# Side-chain changes in a minibinder against a Pseudomonas solute-binding protein

The starting design was a 77-residue minibinder: RSRFSEAEAERIISSAERFVKRRAELEASGEATEEDEEEPDEFDEDDPYDVRFKRKGSVVAHYFLLLELLAQVLLNA

Its target was a Pseudomonas solute-binding protein family 3/N-terminal domain-containing protein, or one domain of it: METNRGTGFFTRPSLVEQALTRWFLFSLSERPIWLNSLDDARQYHIATVKQDVGEQYMMAHGFQVGKELQSSSMYENTYRKLKVDHVELWISNELNAIHLMRKNGDDPEMTMVRSLPLPELSSEEGLYMAFSPATPDATVERFRAELDRIKQDGTYHAIVKKWLQGPSH

A model of the two together, with the target as the first chain:
Amino acid sequence: METNRGTGFFTRPSLVEQALTRWFLFSLSERPIWLNSLDDARQYHIATVKQDVGEQYMMAHGFQVGKELQSSSMYENTYRKLKVDHVELWISNELNAIHLMRKNGDDPEMTMVRSLPLPELSSEEGLYMAFSPATPDATVERFRAELDRIKQDGTYHAIVKKWLQGPSH
Amino acid sequence: RSRFSEAEAERIISSAERFVKRRAELEASGEATEEDEEEPDEFDEDDPYDVRFKRKGSVVAHYFLLLELLAQVLLNA
């Protein structure tokens, strides 16, 4: 069982990092929304990024751009729409949401609630490093071995956790 | 002990840093979506240390995390 994509990685190695792909529907802490299922979100307006995996996921579940989904071409506009109450919910990757909140001077723990986890979406997409075709296979295999080592010793997960919590503590 | 020399690690990390800097500049200008859709990335065919990060719809925060992971792997620190 080699790559999870097959044709896209025929000549180049890649890594898939599932821990970096947690997705949620978010709402503001000052106007919190608690959801029990994706269907509960249908009564709200939801900020999405045009054609990203979050918008595609919502559309695959029967949500429509121009109805429940308010699409933006710029990621920053989705958080802005939530802040000014143009939408009630925001679909985003957890790391992206935390980054954008901090970029705007907001403390994520004080600003947002995770209204609904989206585990199906969280398990579909990964992040990976792509090496030049000129990179010797032995160099790529050394990299893979070391990456596995830091996953086994907990260093990888500590780094991811650091980025999720941020330096404001 | 790291399996990468300092010189080897620095070249790979520098390549990744240039990639991330370019992506950050594109994102600040407001036009990064066309590259995400039309990719592939153009590698320097003669540079065995050229590395890129891939994910549809990535934002710069993901790249900085990936840079730290890359440095940890290469420098064993």

All complexes were modeled, and the outcomes drawn from them were predictions, not measurements.

The binder's strand, residues 51–54, paired through backbone hydrogen bonds with target Tyr128 and Ala130. Its third helix ran from target Asn93 and His99 across a largely hydrophobic surface including Met129, Phe143, Ile159 and Trp163. Near the binder's N terminus, Phe4 and Glu8 met target Arg142. All changes below were made in the binder.

## p.Thr33Lys + p.Asp50Met + p.His62Ile + p.Leu70Phe

This variant was expected to be a weaker binder than the starting design, which remained the running best. It could not be placed reliably on the target. His62 had hydrogen-bonded to target Asn93, which an isoleucine side chain cannot do, so that loss may have contributed.

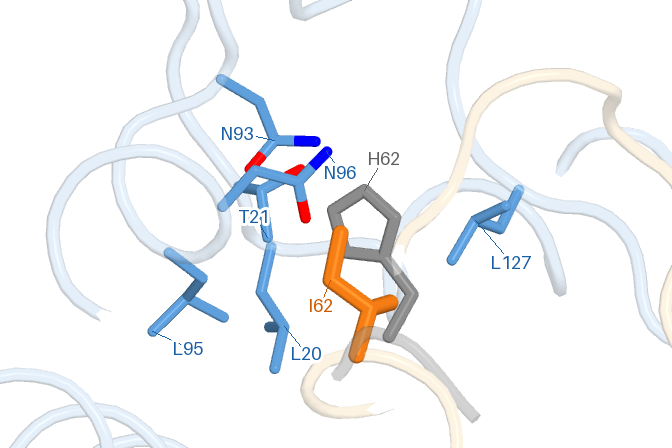
The p.His62Ile site near target Asn93, Leu95 and Leu127, with the old side chain gray, the new one orange and target residues blue. Each close-up shows one of several predicted models, with close polar atoms joined by dashes; the text counts only contacts that most of the models share.

## p.Pro48Gln + p.Glu68Trp

Weaker binding was predicted for this pair, and its position on the target was uncertain. Glu68 had formed a salt bridge with target Lys162 and a hydrogen bond with target Trp163. Losing that carboxylate was a plausible cost, though inseparable from replacing Pro48, whose backbone had bonded to target Thr135.

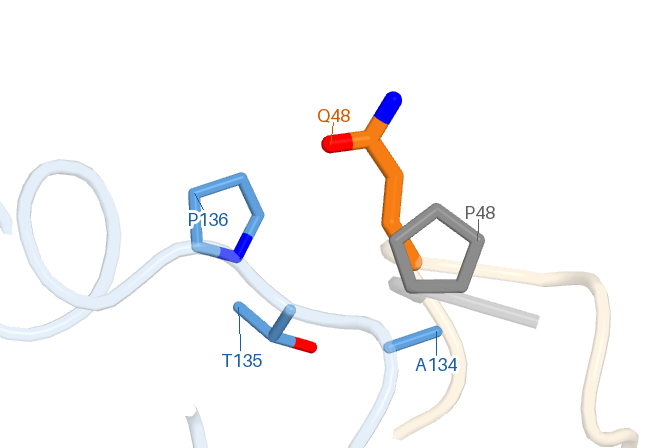
The p.Pro48Gln site beside target Ala134, Thr135 and Pro136.

## p.Glu45Lys + p.Pro48Gly + p.Lys56Arg

Expected binding was essentially unchanged, and the changes were not kept. Gly48 preserved the backbone bond to target Thr135, which therefore did not require proline. Arg56 gained a hydrogen bond to target Gln56, but binder Phe43 left target Ala130 and Phe131, perhaps offsetting the gain.

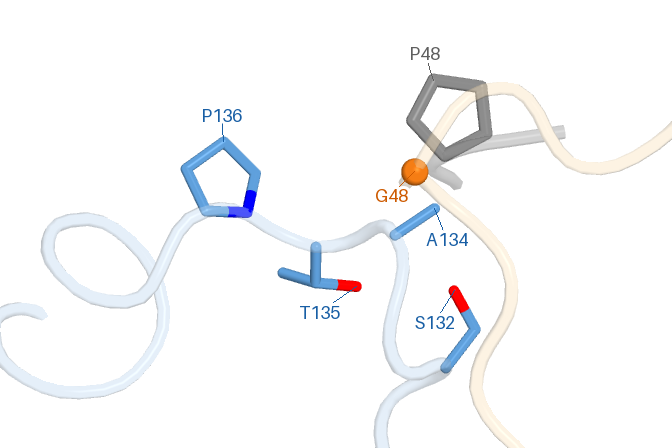
The p.Pro48Gly site with target Ser132, Ala134 and Thr135.

## p.Val51Trp + p.His62Leu

These changes were expected to give a weaker binder, with no dependable pose. Tryptophan may have been too bulky where Val51 had rested on target Phe131. Leucine, like isoleucine earlier, also removed the polar group that had bonded to target Asn93.

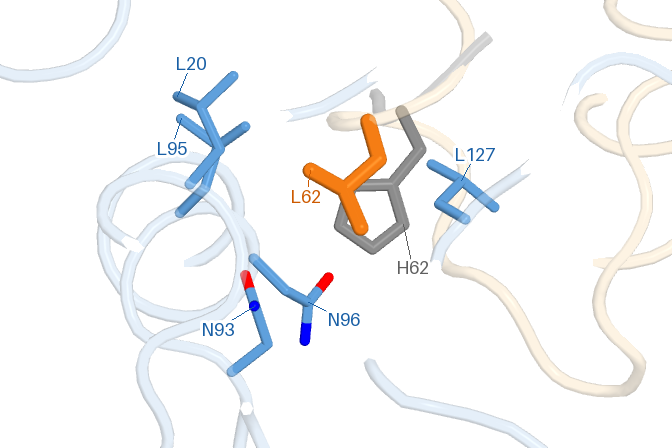
The p.His62Leu site among target Asn93, Leu95 and Leu127.

## p.Arg3Pro + p.Lys54Arg

This variant was expected to be a stronger binder and became the running best. Whereas Arg3 had only grazed target Arg142, Pro3 made a backbone hydrogen bond to it and lay against target Glu146. Arg54 kept the pairing with target Tyr128 and also reached target Ala130. A stiffer terminus, the longer side chain or both may have helped.

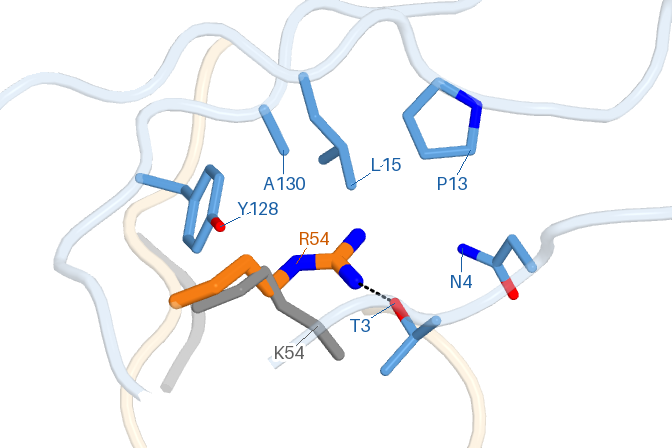
The p.Lys54Arg site near target Tyr128 and Ala130.

## p.Phe4Met + p.Pro48Ser + p.Ala61His + p.Asn76Phe

A much weaker binder was predicted, and no reliable complex emerged. The variant gave up the Phe4 ring that had rested on target Arg142 and Phe143, and the Asn76 amide, which had bonded to target Arg149. Histidine at binder position 61 may also have crowded target His99.

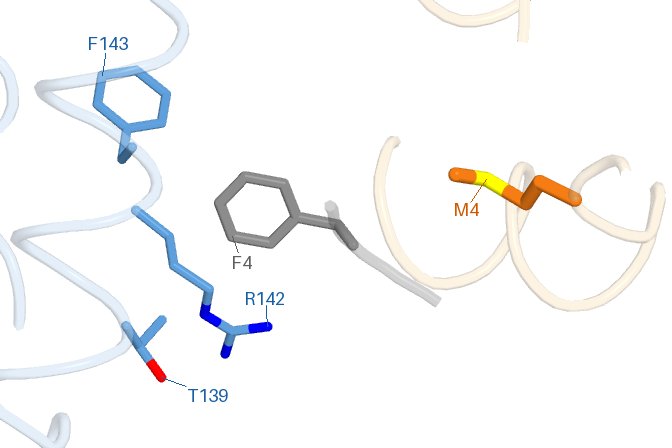
The p.Phe4Met site by target Thr139, Arg142 and Phe143, with the variant laid onto the earlier pose.

## p.Phe43Met + p.Asp47Ser + p.Ala61Gln + p.Gln72Leu

This set was expected to weaken binding. Met43 retained only target Phe131 and Ser132 from the broader patch that phenylalanine had covered, while Leu72 touched the same residues as glutamine. New hydrogen bonds, from the Ser47 backbone to target Ser132 and from Gln61 to target His99, apparently did not compensate.

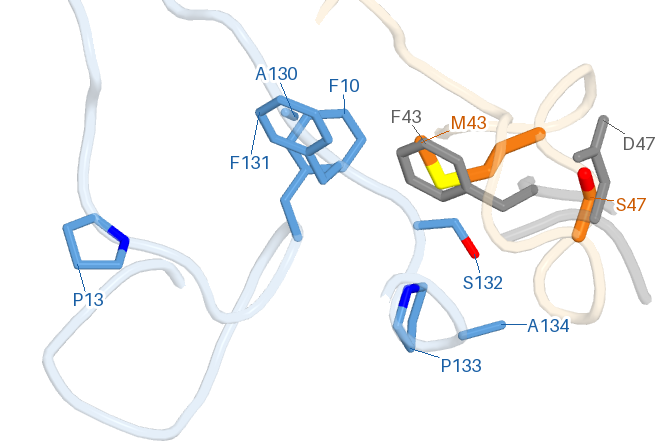
The p.Phe43Met + p.Asp47Ser sites along target Phe131, Ser132 and Pro133.

## p.Ile12Leu + p.Ala32Val + p.Val59Thr

Stronger binding was expected, and all three changes were carried forward. Leu12 reached target Phe131, where isoleucine had made no lasting contact. Thr59 exchanged valine's packing on target Tyr75 and His99 for packing and a hydrogen bond with target Asn96, suggesting that a hydroxyl suited this polar spot. Binder residue 32 stayed unengaged.

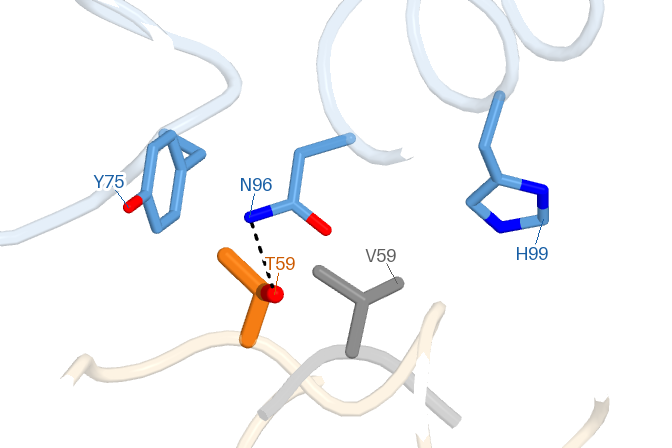
The p.Val59Thr site among target Tyr75, Asn96 and His99.

## p.Phe43Tyr + p.Ala61Glu + p.Val73His

This combination was expected to be a far weaker binder, and its placement was unresolved. Val73 had nestled among target Phe143, Glu146, Leu147 and Ile150. A larger, polar histidine probably fitted that mostly hydrophobic pocket poorly, although the other changes could have contributed.

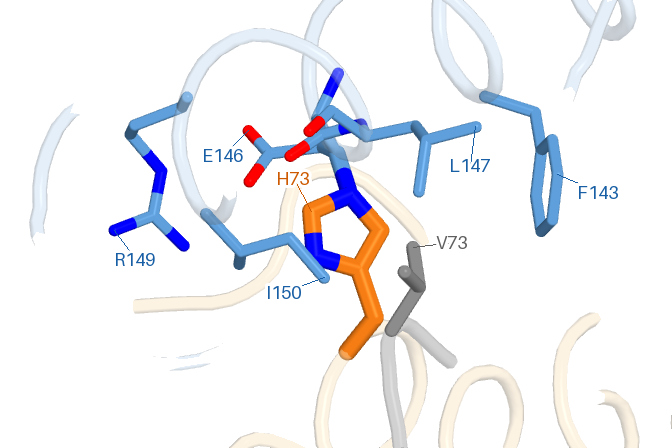
The p.Val73His site facing target Phe143, Glu146, Leu147 and Ile150.

## p.Glu45Leu + p.Asp46His + p.Phe53Tyr + p.Leu65Glu

Predicted binding fell sharply. Leu65 had contacted target Leu20, Leu95, Val160 and Trp163, whereas glutamate kept only the tryptophan. A charge in this hydrophobic cluster seemed the likeliest cause, since Tyr53 still lay on target Met129. Binder Glu27 also approached target Glu76, a possible repulsion.

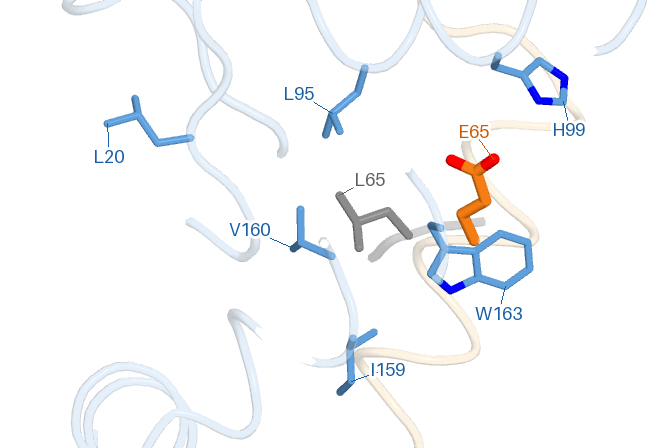
The p.Leu65Glu site with target Leu20, Leu95, Val160 and Trp163.

## p.Phe43Val + p.Asp50Met + p.His62Asp + p.Leu70Ala

The resulting variant was expected to be a stronger binder and replaced the running best. Val43 left phenylalanine's patch for target Phe9 and Phe10, and Met50 joined it on Phe10 while keeping its backbone bond to target Ser132. Asp62 preserved the hydrogen bond to target Asn93, and Ala70 still touched target Met129 and Phe143. The added packing on the target's N-terminal loop may have supplied the gain.

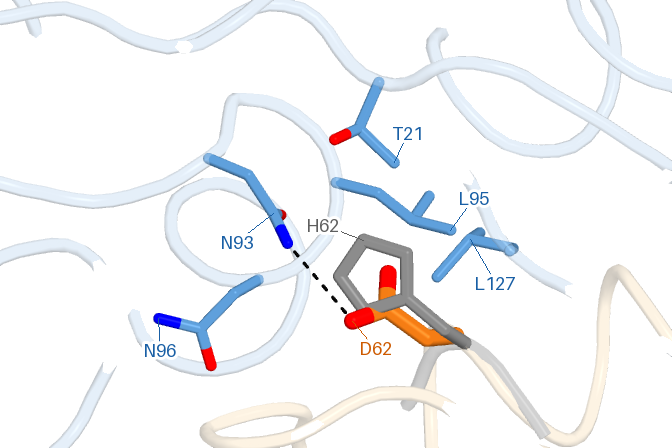
The p.His62Asp site near target Asn93, Asn96 and Leu127.

## p.Glu38Lys + p.Arg52Tyr + p.Leu66Met

Here the prediction was a weaker binder. Lys38 lost glutamate's contact with target Phe9, and Tyr52 kept the strand pairing but lost arginine's packing on target Phe9 and Phe10. Met66 retained leucine's contacts, so release of the target's N-terminal loop seemed the more likely explanation.

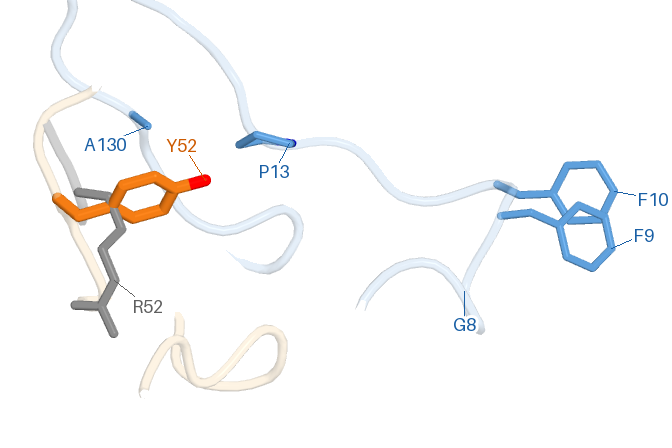
The p.Arg52Tyr site with target Phe9, Phe10 and Ala130.

## p.Pro3Arg + p.Arg55Pro + p.Phe64Arg

This variant was expected to bind more weakly than the running best. The binder shifted, Arg3 merely brushed target Glu146, and binder Val43 and Glu45 left target Phe10. Pro55 settled on target Leu127, and Arg64 still met target Trp163, so the contacts singled out no one change.

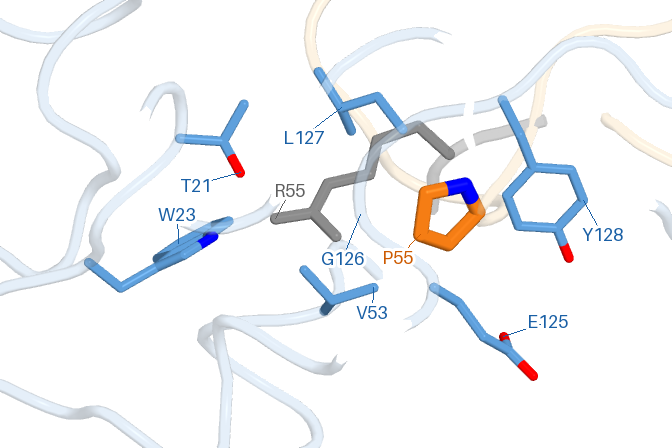
The p.Arg55Pro site beside target Glu125, Gly126 and Leu127.

## p.Pro3Arg + p.Val43Phe + p.Glu68Leu

A weaker binder was expected from these changes. In an altered pose, Phe43 returned to its earlier patch at the expense of target Phe9 and Phe10. Leu68 lay against target Trp163 but could neither hydrogen-bond to it nor pair with target Lys162, again suggesting a role for the carboxylate.

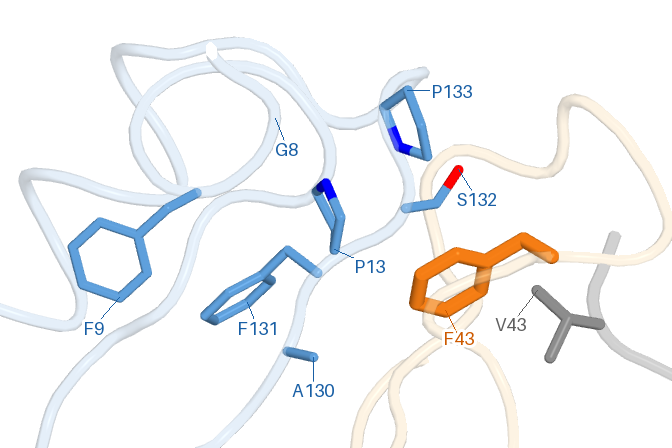
The p.Val43Phe site with target Phe9, Pro13, Phe131 and Pro133.

## p.Glu37Lys + p.Arg55Gly + p.Asp62His

This variant was expected to be a stronger binder and became the running best. The pose moved, and Lys37 hydrogen-bonded to target Tyr75, where glutamate had lacked a stable partner. The restored His62 kept the bond to target Asn93, added one to the target Leu20 backbone and rested on target Leu95. Gly55 made little contact, though its flexibility may have eased the movement.

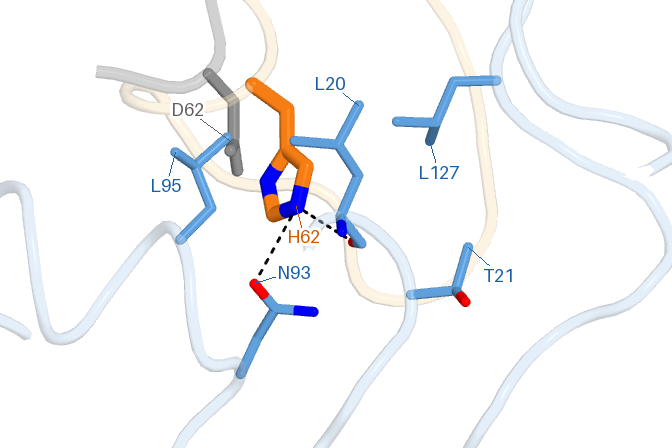
The p.Asp62His site among target Leu20, Asn93, Leu95 and Leu127.

## p.Ala28Val + p.Asp46Asn + p.Pro48Phe + p.Ser58Asp

Far weaker binding was predicted. Phe48 abandoned proline's contacts with target Ala134 and Thr135 for target Met129, Ala130, Phe131 and Phe143. The binder was repositioned, losing its Glu27 and Lys37 contacts with target Tyr75. Burying the new ring may have pulled the interface out of alignment.

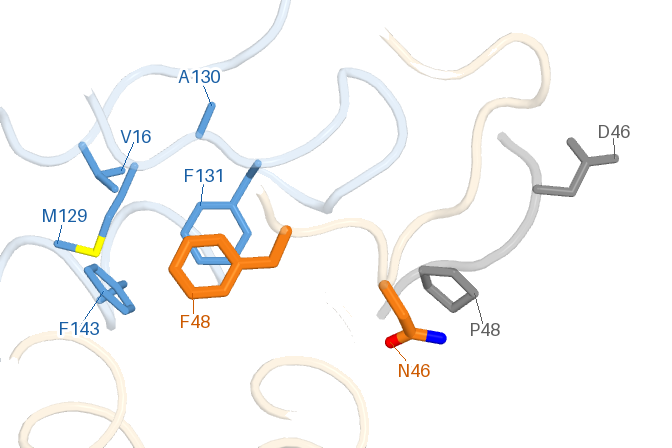
The p.Pro48Phe + p.Asp46Asn sites with target Met129, Phe131 and Phe143, the old binder laid onto the new pose.

## p.Arg52Ile + p.Ala61Leu

This pair was expected to make a weaker binder. Ile52 added packing on target Phe10 and Leu61 on target Trp163, yet binder Glu27 and Lys37 let go of target Tyr75. Extra hydrophobic contact apparently did not repay the losses elsewhere.

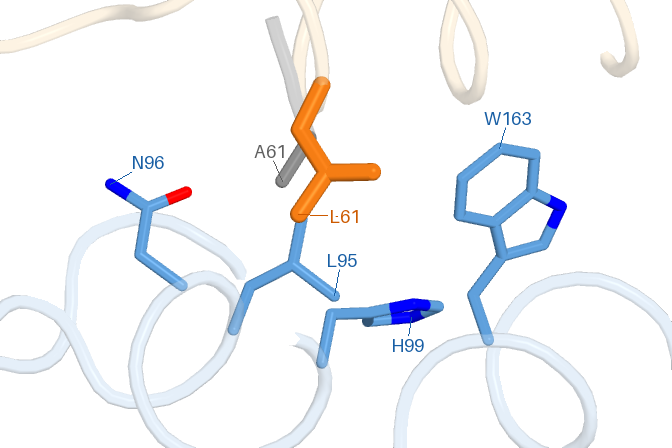
The p.Ala61Leu site near target Leu95, His99 and Trp163.

## The design and its interface

The overall best came from p.Glu37Lys + p.Arg55Gly + p.Asp62His and had this sequence: RSPFSEAEAERLISSAERFVKRRAELEASGEVTEEDKEEPDEVDEDDPYMVRFRGKGSTVAHYFLLLELAAQVLLNA

It was expected to be a far stronger binder than the starting design, and its interface was modeled with confidence. Its net changes were p.Arg3Pro + p.Ile12Leu + p.Ala32Val + p.Glu37Lys + p.Phe43Val + p.Asp50Met + p.Lys54Arg + p.Arg55Gly + p.Val59Thr + p.Leu70Ala.

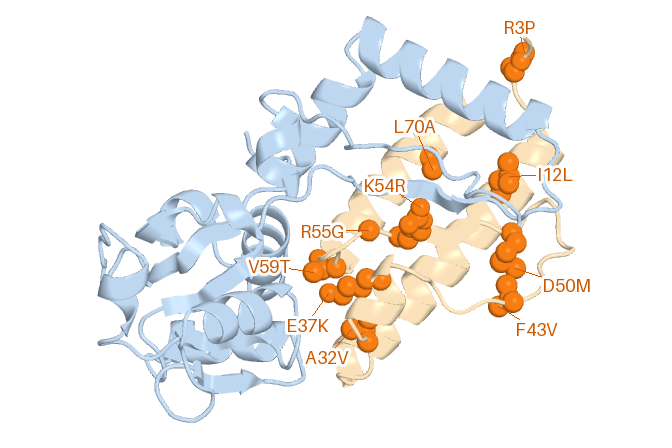
The whole complex, with the target pale blue, the binder pale orange and side chains differing from the start as orange spheres.

Because changes always came in groups, preferences at single positions remained inferences. The predictions favored backbone pairing of binder residues 50–54 with target Tyr128, Ala130 and Ser132, alongside a helix presenting hydrophobic Leu65 toward target Trp163 and Val73 toward target Phe143. They favored polar partners around that core: histidine or aspartate at binder position 62 for target Asn93, Thr59 near target Asn96, and Glu68 for target Lys162 and Trp163. Binder Pro3, Lys37, Val43 and Arg54 also accompanied gains.

The predictions disfavored variants with aliphatic residues at binder position 62, a charge at 65, histidine at 73, no carboxylate at 68, or any tested residue larger than alanine at 61. At position 48, only glycine replaced proline without a predicted loss.